# Editing a nanobody against a Cupriavidus TetR family regulator

The surface this nanobody covers on its target, a TetR family transcriptional regulator from Cupriavidus, is mostly helical. It combines a hydrophobic patch, a band of charged side chains and a proline-rich loop near the N-terminus.

Target sequence: MASPASNTATPSHRPPQRMTRRGEEKRALILSTAADMFLEHGYDGVSLDDIVKACGGSKTNVYSFFGGKDGLFVAVVERLCDRFLEKTEKGVDVSHCDAAQGLDKIAHSFLQSLLEERHLAFLRLIFAESRRFPALGKAWYTRGPAATCAYVAAFLGSQQAKGTRLSASPEVSARLFHGMVLASVLHRTLATGIRPDDSEIDALVRDAVAVIVPAIDAGAPSAVPRKR

Starting nanobody: QLQLQESGPGLVKPSETLSLTCTVSGGSILTLSPYWGWIRQPPGKGLEWIGDIFYGVRAYYNPSLENRVTISVDTSKNQFSLKLSSVTAADTAVYYCARARREGGYLVDFDVRGQGTLVTVSS

In silico complex, binder last:
């Protein structure tokens, strides 16, 4: 389902065979227009007529590019996930970080992206529609939390290969870290609209990092606590 | 700057598995939004997309090949790989590794590509 509805189509509709530049520009415009409209009005509040009127495309374009409104909605979710991941990545460079530094940067960048109003609106849309459209929820989970958790796991794996001690395996550590960073922020913010301030975020991230990479043992790699 | 280099055997016997590795240099394969993938060009024919993988999460495969193809990533070696099983003479081609760009599920282009390696399937 990741490609247009023509995934069952012949390979001739696949790269490196590309649609024209004009076609690509039109597809991108329909996607961006639909994303804004779905975020504002929900699925039922937007018709294909509304979308094509706003961006100058045609219903034929929507069917050929996306397989209809449902395919367009899934493509919008995939695009928004990719955009949010791109923003997150621009805010983080862990190439010269140790494990604690890298986790700190990753968590702050992730939370900064997550707490943007457009991202929160996106999450509300996903949770409002995912029961009705299971493919939508699956697409979001795959490209959102699963992707960010896998990124953390791969980072921790590379750090462990360099000798870093972790509280658990890279995969378990990543899952726990991801959950610790998300839980108190997401539940409160999505439910109440109340956002944590910077000092709350800093403390949360610091605590989560300390659980995953116990810095108190930095000069003595034994299991003996700091009271040593 | 990011560079991709294919490696692997240039000759594979029919019915065996074609196995190629792409080594990434000048940058890290560990990124949040990249699609790492493979394309090929059979003799006298156009380029054919084989598949690409969204890092650590999901692979996309050409439907004509999906039962025979696996793409995987090894971030510790800064590499990704292709395995194509049960090969025949029809799988003879120049194989390229590439970084793909997708937008809303649509594969837009390959913005970085290796130089390619010829793999011949022959007895």
């Amino acid at each position: 389902m990741a490609s247009p509805a023509s995934n069952t189509a012949t390979p001739s509709h696949r790269p490196p065979q590309r649609m024209t530049r004009r076609g690509e520009e039109k597809r991108a415009l329909i996607l961006s227009t639909a994303a804004d409209m779905f975020l504002e009005h929900g699925y039922d509040g937007v018709s294909l007529d509304d979308i094509v009127k706003a961006c100058g495309g045609s219903k034929t374009n929507v069917y050929s590019f996306f397989g209809g409104k449902d395919g367009l909605f899934v493509a919008v979710v995939e695009r928004l996930c990719d955009r949010f991941l791109e923003k997150t990545e621009k805010g983080v460079d862990v190439s010269h970080c140790d494990a604690a530094q890298g986790l700190d940067k990753i968590a702050h960048s992730f939370l900064q992206s997550l707490l943007e109003e457009r991202h929160l609106a996106f999450l509300r849309l996903i949770f409002a529609e995912s029961r009705r459209f299971p493919a939508l929820g699956k697409a979001w989970y795959t490209r959102g939390p699963a992707a960010t958790c896998a990124y953390v796991a791969a980072f921790l794996g590379s750090q462990q290969a360099k000798g870093t001690r972790l509280s658990a395996s890279p995969e378990v550590s990543a899952r726990l870290f991801h959950g610790m960073v998300l839980a108190s922020v997401l539940h409160r913010t999505l439910a109440t609209g109340i956002r944590p301030d910077d000092s709350e975020i800093d403390a949360l991230v610091r605590d989560a990092v300390a659980v995953i990479v116990p810095a108190i043992d930095a000069g003595a790699p034994s299991a003996v606590p700091r009271k040593r | 700057q990011l560079q991709l280099q294919e490696s692997g055997p240039g000759l594979v016997k029919p019915s065996e598995t074609l196995s190629l590795t792409c080594t990434v240099s000048g940058g890290s394969i560990l990124t949040l939004s990249p699609y790492w993938g493979w394309i090929r060009q059979p003799p006298g024919k156009g380029l054919e997309w084989i598949g690409d993988i969204f890092y650590g999460v999901r692979a996309y495969y050409n439907p004509s090949l999906e039962n025979r193809v696996t793409i995987s990533v090894d971030t510790s070696k800064n590499q990704f790989s292709l395995k194509l099983s049960s090969v025949t003479a029809a799988d003879t081609a120049v194989y390229y590794c590439a970084r793909a760009r997708r937008e809303g599920g649509y594969l837009v282009d390959f913005d970085v590509r290796g130089q390619g390696t010829l793999v011949t399937v022959s007895s």

Residues are numbered sequentially along each chain, without an antibody scheme. At the start, the binder's CDR1 and CDR2 loops lie on the helices bearing target L85, E89, R143 and Y151, while CDR3 reaches target R27, E78 and R79 and the loop around P15.

All structures and outcomes here are computed, and none comes from an experiment. Each step is compared with the reference, the best design so far, and every edit is to the binder.

1. We assess E103D, and the binder is predicted to outperform the starting reference. The shorter CDR3 acid keeps its backbone hydrogen bond to target R27 and its salt bridge to R79, though the bridge to R83 is absent in this model. Elsewhere, binder S33 gains a hydrogen bond to target E89, and binder R113 meets target H13, so the benefit may be indirect. The edit is carried forward.

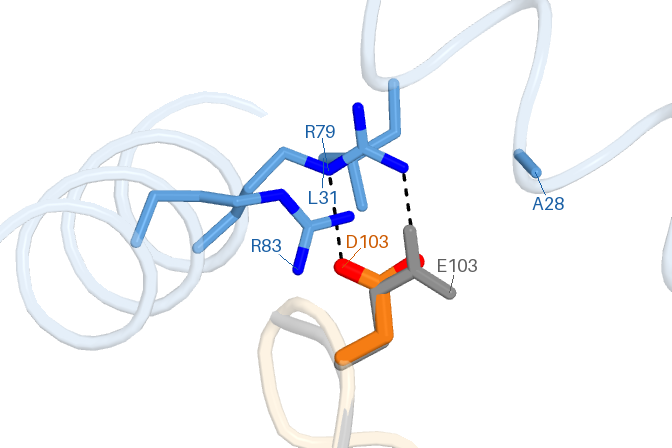
E103D is shown with target A28, L31, R79 and R83, with the old side chain gray, the new one orange and target residues blue. In every panel, a dashed line is a polar contact in that particular model; the text counts only contacts that most of the models share.

2. Should the binder carry S33K, Y60L, G105A and L107I, its predicted affinity falls sharply. In the reference, binder S33, Y60 and the G105 backbone hydrogen-bond to target E89, R143 and E78 respectively, and binder L107 rests on target P15. The variant cannot be placed reliably on the target, and with all three CDRs edited, no single edit can be blamed. The reference stands.

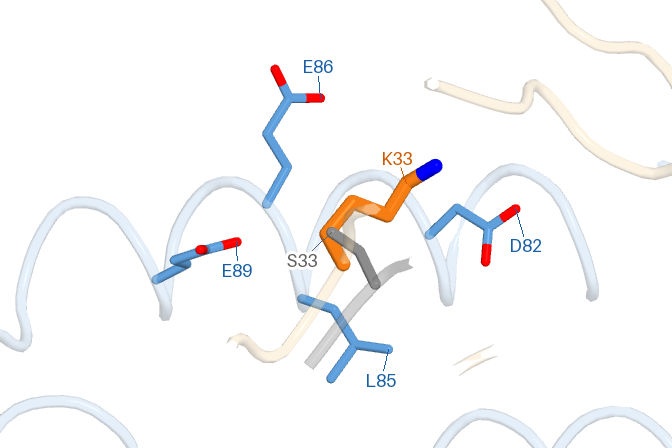
S33K is shown with target D82, L85, E86 and E89.

3. Incorporating V108L is expected to leave affinity about the same. This CDR3 valine hydrogen-bonds through its backbone to target R18, whereas leucine only grazes target R14 and P15. That bond seems to contribute little, and valine stays.

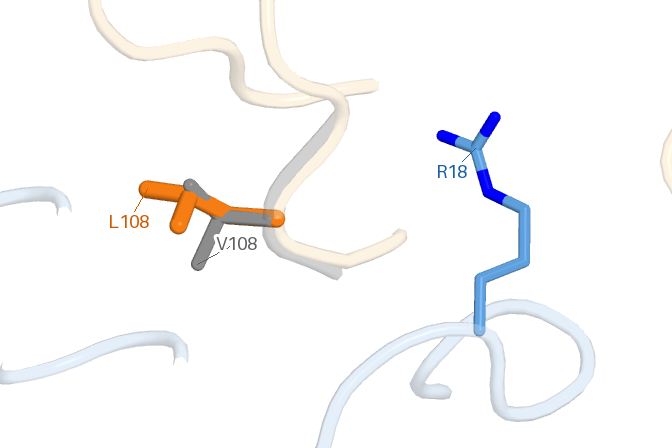
V108L is shown beside target R18.

4. If L107Y and F110W are made, binding is likely to be poorer. In CDR3, binder residue 107 moves from target P15 to P16. Binder F110 lies against target P15 and shares a backbone hydrogen bond with H13, while tryptophan finds no lasting contact. The pose shifts, and binder Y106 loses target E24. The larger rings may fit this loop badly, and neither is kept.

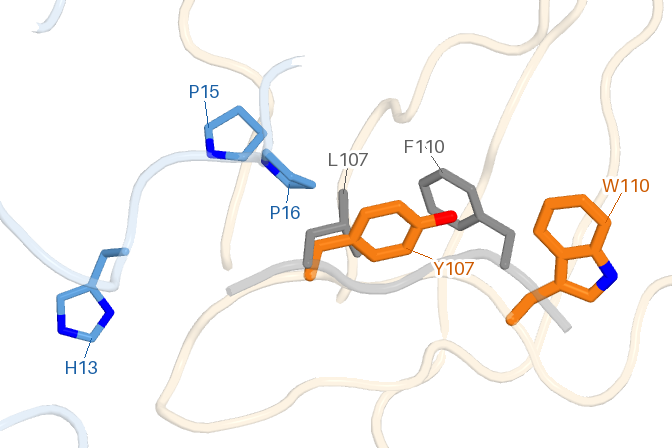
F110W and L107Y are shown with target H13, P15 and P16.

5. We assess R58I, and the modelled binder performs like the reference. In CDR2, arginine forms a salt bridge with target E78 and touches T142. Isoleucine gives up the bridge but lies against both target T142 and R143, so nonpolar contact plausibly offsets the lost charge pair. The reference is unchanged.

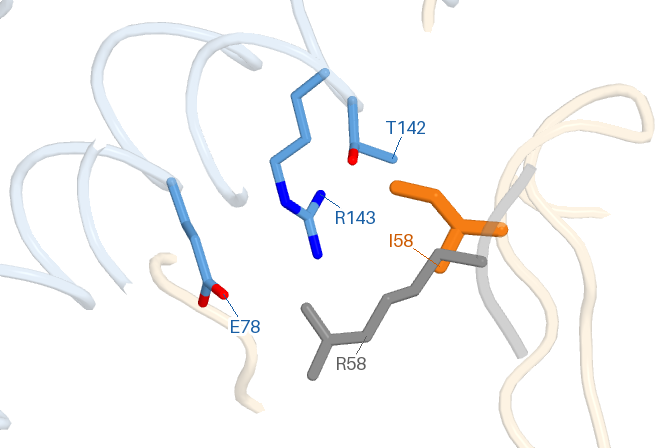
R58I is shown with target E78, T142 and R143.

6. Should the binder carry L30N, T31S, Y55L and R58I, its predicted affinity rises. In CDR1, L30 touches target A154 and F155, whereas asparagine sits against Y151 and A154 and hydrogen-bonds to the Y151 backbone. Binder residue 31 goes from touching target E89 to hydrogen-bonding with it. In CDR2, residue 55 moves from target A150 and A154 to A147, and I58 repeats the exchange of step 5. The new hydrogen bonds may explain the gain, although this step isolates neither. All four edits enter the reference.

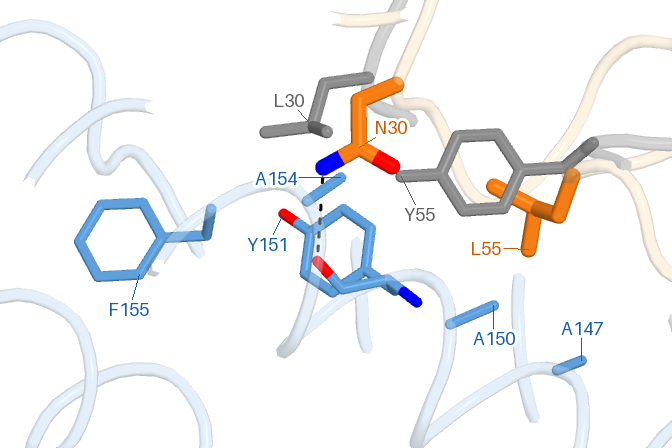
L30N and Y55L are shown with target A147, A150, Y151, A154 and F155.

7. Incorporating P34H and Y60N is predicted to boost affinity. Residue 34 in CDR1 has no stable target contact before or after. In CDR2, Y60 by now only brushes target E78 and R143, and asparagine makes no lasting contact. The contacts do not explain this gain. Both edits are carried forward.

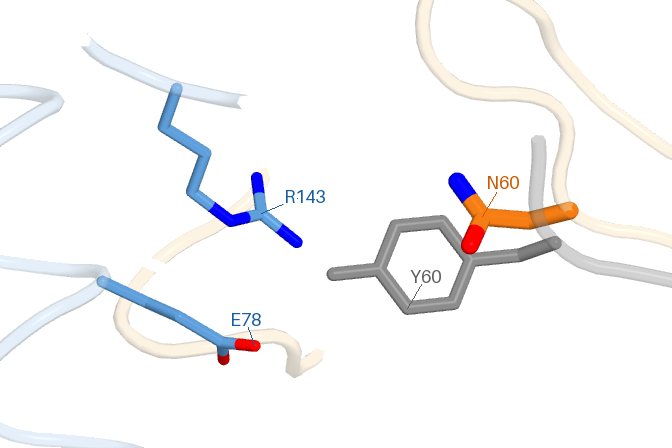
Y60N is shown with target E78 and R143.

8. If N30L, S31T, Y35S and D109G are made, binding is expected to be poorer. In CDR1, leucine loses the hydrogen bond to the target Y151 backbone, threonine keeps the one to E89, and serine at 35 loses the one to R143. Residue 109 in CDR3 has no steady contact either way. The pose shifts, and binder framework T75 leaves target A154. The lost hydrogen bonds are plausible causes, and the reference stands.

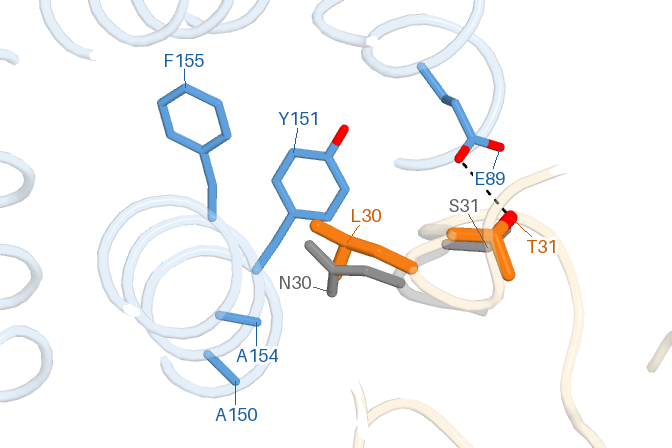
N30L and S31T are shown with target E89, A150, Y151, A154 and F155.

9. We assess N30D, S31V, G105N and Y106R, and the binder is predicted to fall far short of the reference. The original residues hydrogen-bond to target Y151, E89, E78 and E24 respectively, and binder Y106 also lies against target M19 and R27. No reliable pose emerges for the variant. An arginine near target R27 might be repelled, and a side chain at binder position 105 might crowd the interface, but both are conjectures. None of the edits is kept.

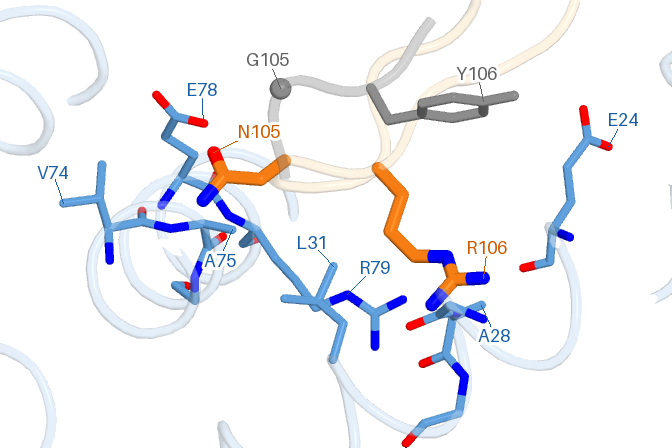
Y106R and G105N are laid onto the earlier design's pose, with target residues including E24, R27, L31, A75 and E78.

10. Should the binder carry N30L alone, its computed affinity falls. Leucine touches target Y151, A154 and F155, but its side chain cannot hydrogen-bond to the Y151 backbone. New contacts from binder S33 to target E86 and from binder F54 to target A147 do not compensate. A well-placed amide appears to be worth more here than extra hydrophobic contact, and asparagine stays.

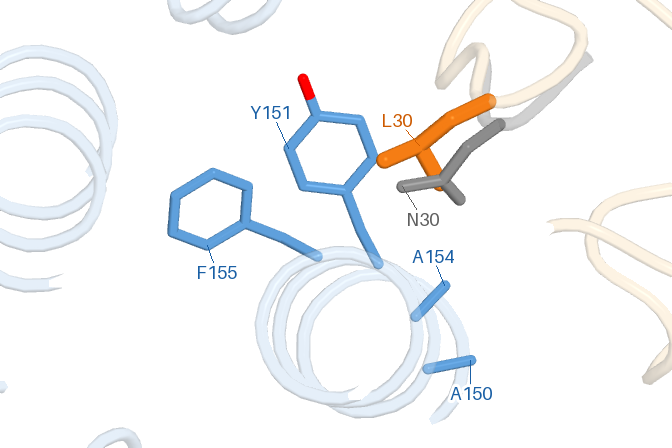
N30L is shown with target A150, Y151, A154 and F155.

11. Incorporating G104W is predicted to reduce affinity greatly. This CDR3 glycine hydrogen-bonds through its backbone to target R27, which tryptophan scarcely reaches. The pose shifts and the neighbours suffer too: binder D103 loses target R27 and R79, and binder G105 loses target E78. Glycine probably allows a close approach that a bulky ring prevents, and it is retained.

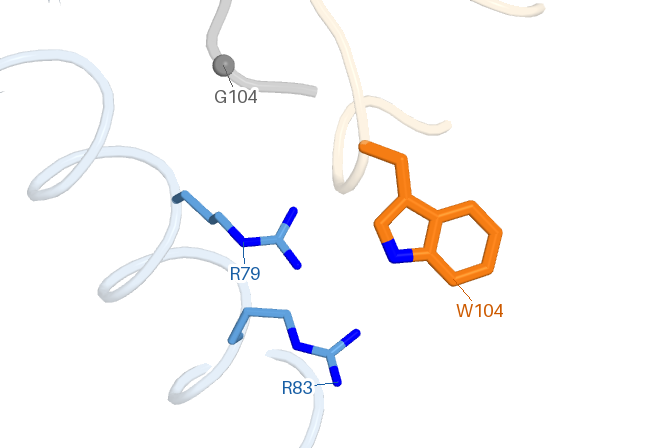
G104W is shown with target R79 and R83, with the old binder laid onto the new pose.

12. If D109G is made, predicted binding is comparable. Neither residue holds a target contact at this CDR3 position, which suggests that the loss in step 8 comes from the other edits. The reference keeps aspartate.

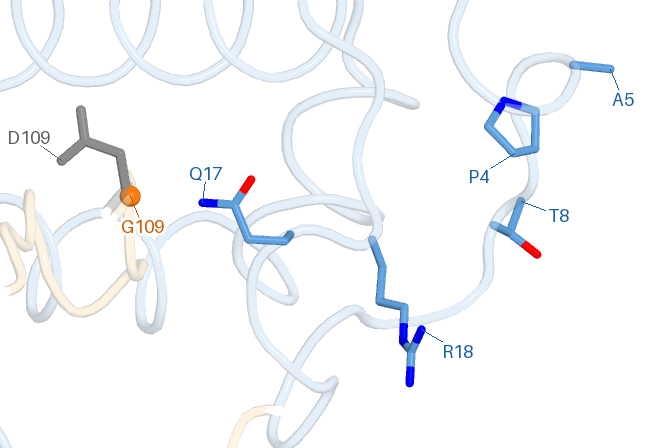
D109G is shown with target P4, A5, T8, Q17 and R18.

13. We assess S31Y, and the modelled binder underperforms the reference. Serine in CDR1 hydrogen-bonds to target E89, while tyrosine merely rests against it. Binder F54 gains contact with target A147 and the binder G104 backbone bonds to target D82, but binder D103 also comes close to that acid. The lost hydrogen bond and the like charges may outweigh the gains. Serine stays.

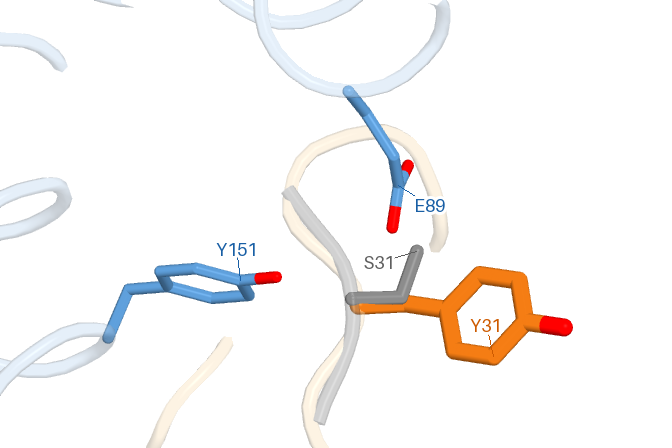
S31Y is shown with target E89 and Y151.

14. Should the binder carry G104Y, L107M, D109S and D111G, all in CDR3, its predicted affinity falls. Tyrosine trades the backbone bond to target R27 for contact with L31 and R79. Methionine leaves target P15 and only skims P16, while binder residues 109 and 111 remain without stable contacts. The pose shifts, and binder D103 loses target R27, R79 and R83. The resemblance to step 11 points to bulk at binder position 104, though the edits are not separated here. The reference stands.

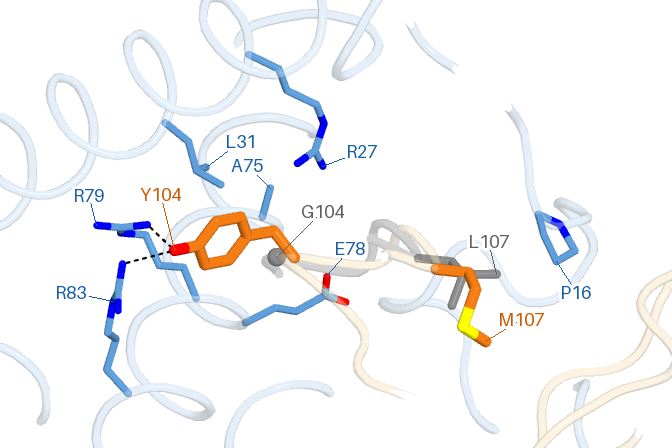
G104Y and L107M are shown with target P16, R27, L31, A75, E78, R79 and R83.

The best design overall comes from step 7 and is predicted to bind far better than the start. It carries L30N, T31S, P34H, Y55L, R58I, Y60N and E103D.

Final nanobody: QLQLQESGPGLVKPSETLSLTCTVSGGSINSLSHYWGWIRQPPGKGLEWIGDIFLGVIANYNPSLENRVTISVDTSKNQFSLKLSSVTAADTAVYYCARARRDGGYLVDFDVRGQGTLVTVSS

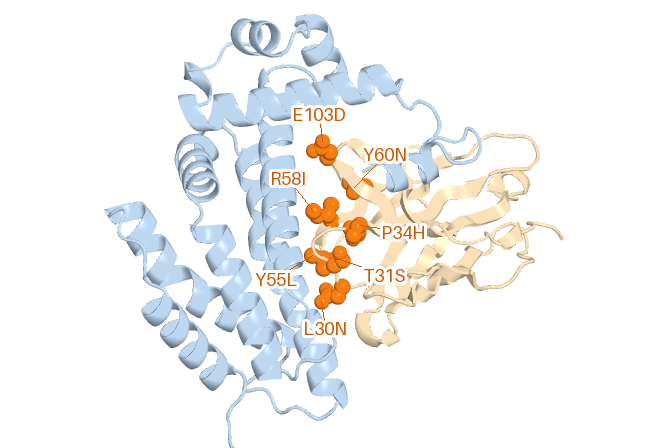
The final complex is shown with the target pale blue, the binder pale orange and the side chains that differ from the start as orange spheres.

In CDR1, the predictions favor compact hydrogen-bonding side chains: asparagine at 30 for the target Y151 backbone and serine at 31 for target E89. Binder S33 and Y35 add hydrogen bonds to target E89 and R143. Nonpolar binder residues L32, F54 and L55 cover the patch around target L85, A147 and Y151, although none is tested alone. Binder position 58 accepts either arginine or isoleucine.

In CDR3, the predictions favor aspartate at 103 facing target R79 and R83, followed by glycines at 104 and 105, whose backbones bond to target R27 and E78. The best design also keeps Y106 against target M19, E24 and R27, and binder L107 and F110 on target P15. Support for binder residues 105, 106, 107 and 110 comes only from combined edits, while V108L and D109G each make little difference. The models argue against leucine at binder position 30, tyrosine at 31, larger aromatics at 107 and 110 together and, above all, a bulky ring at 104.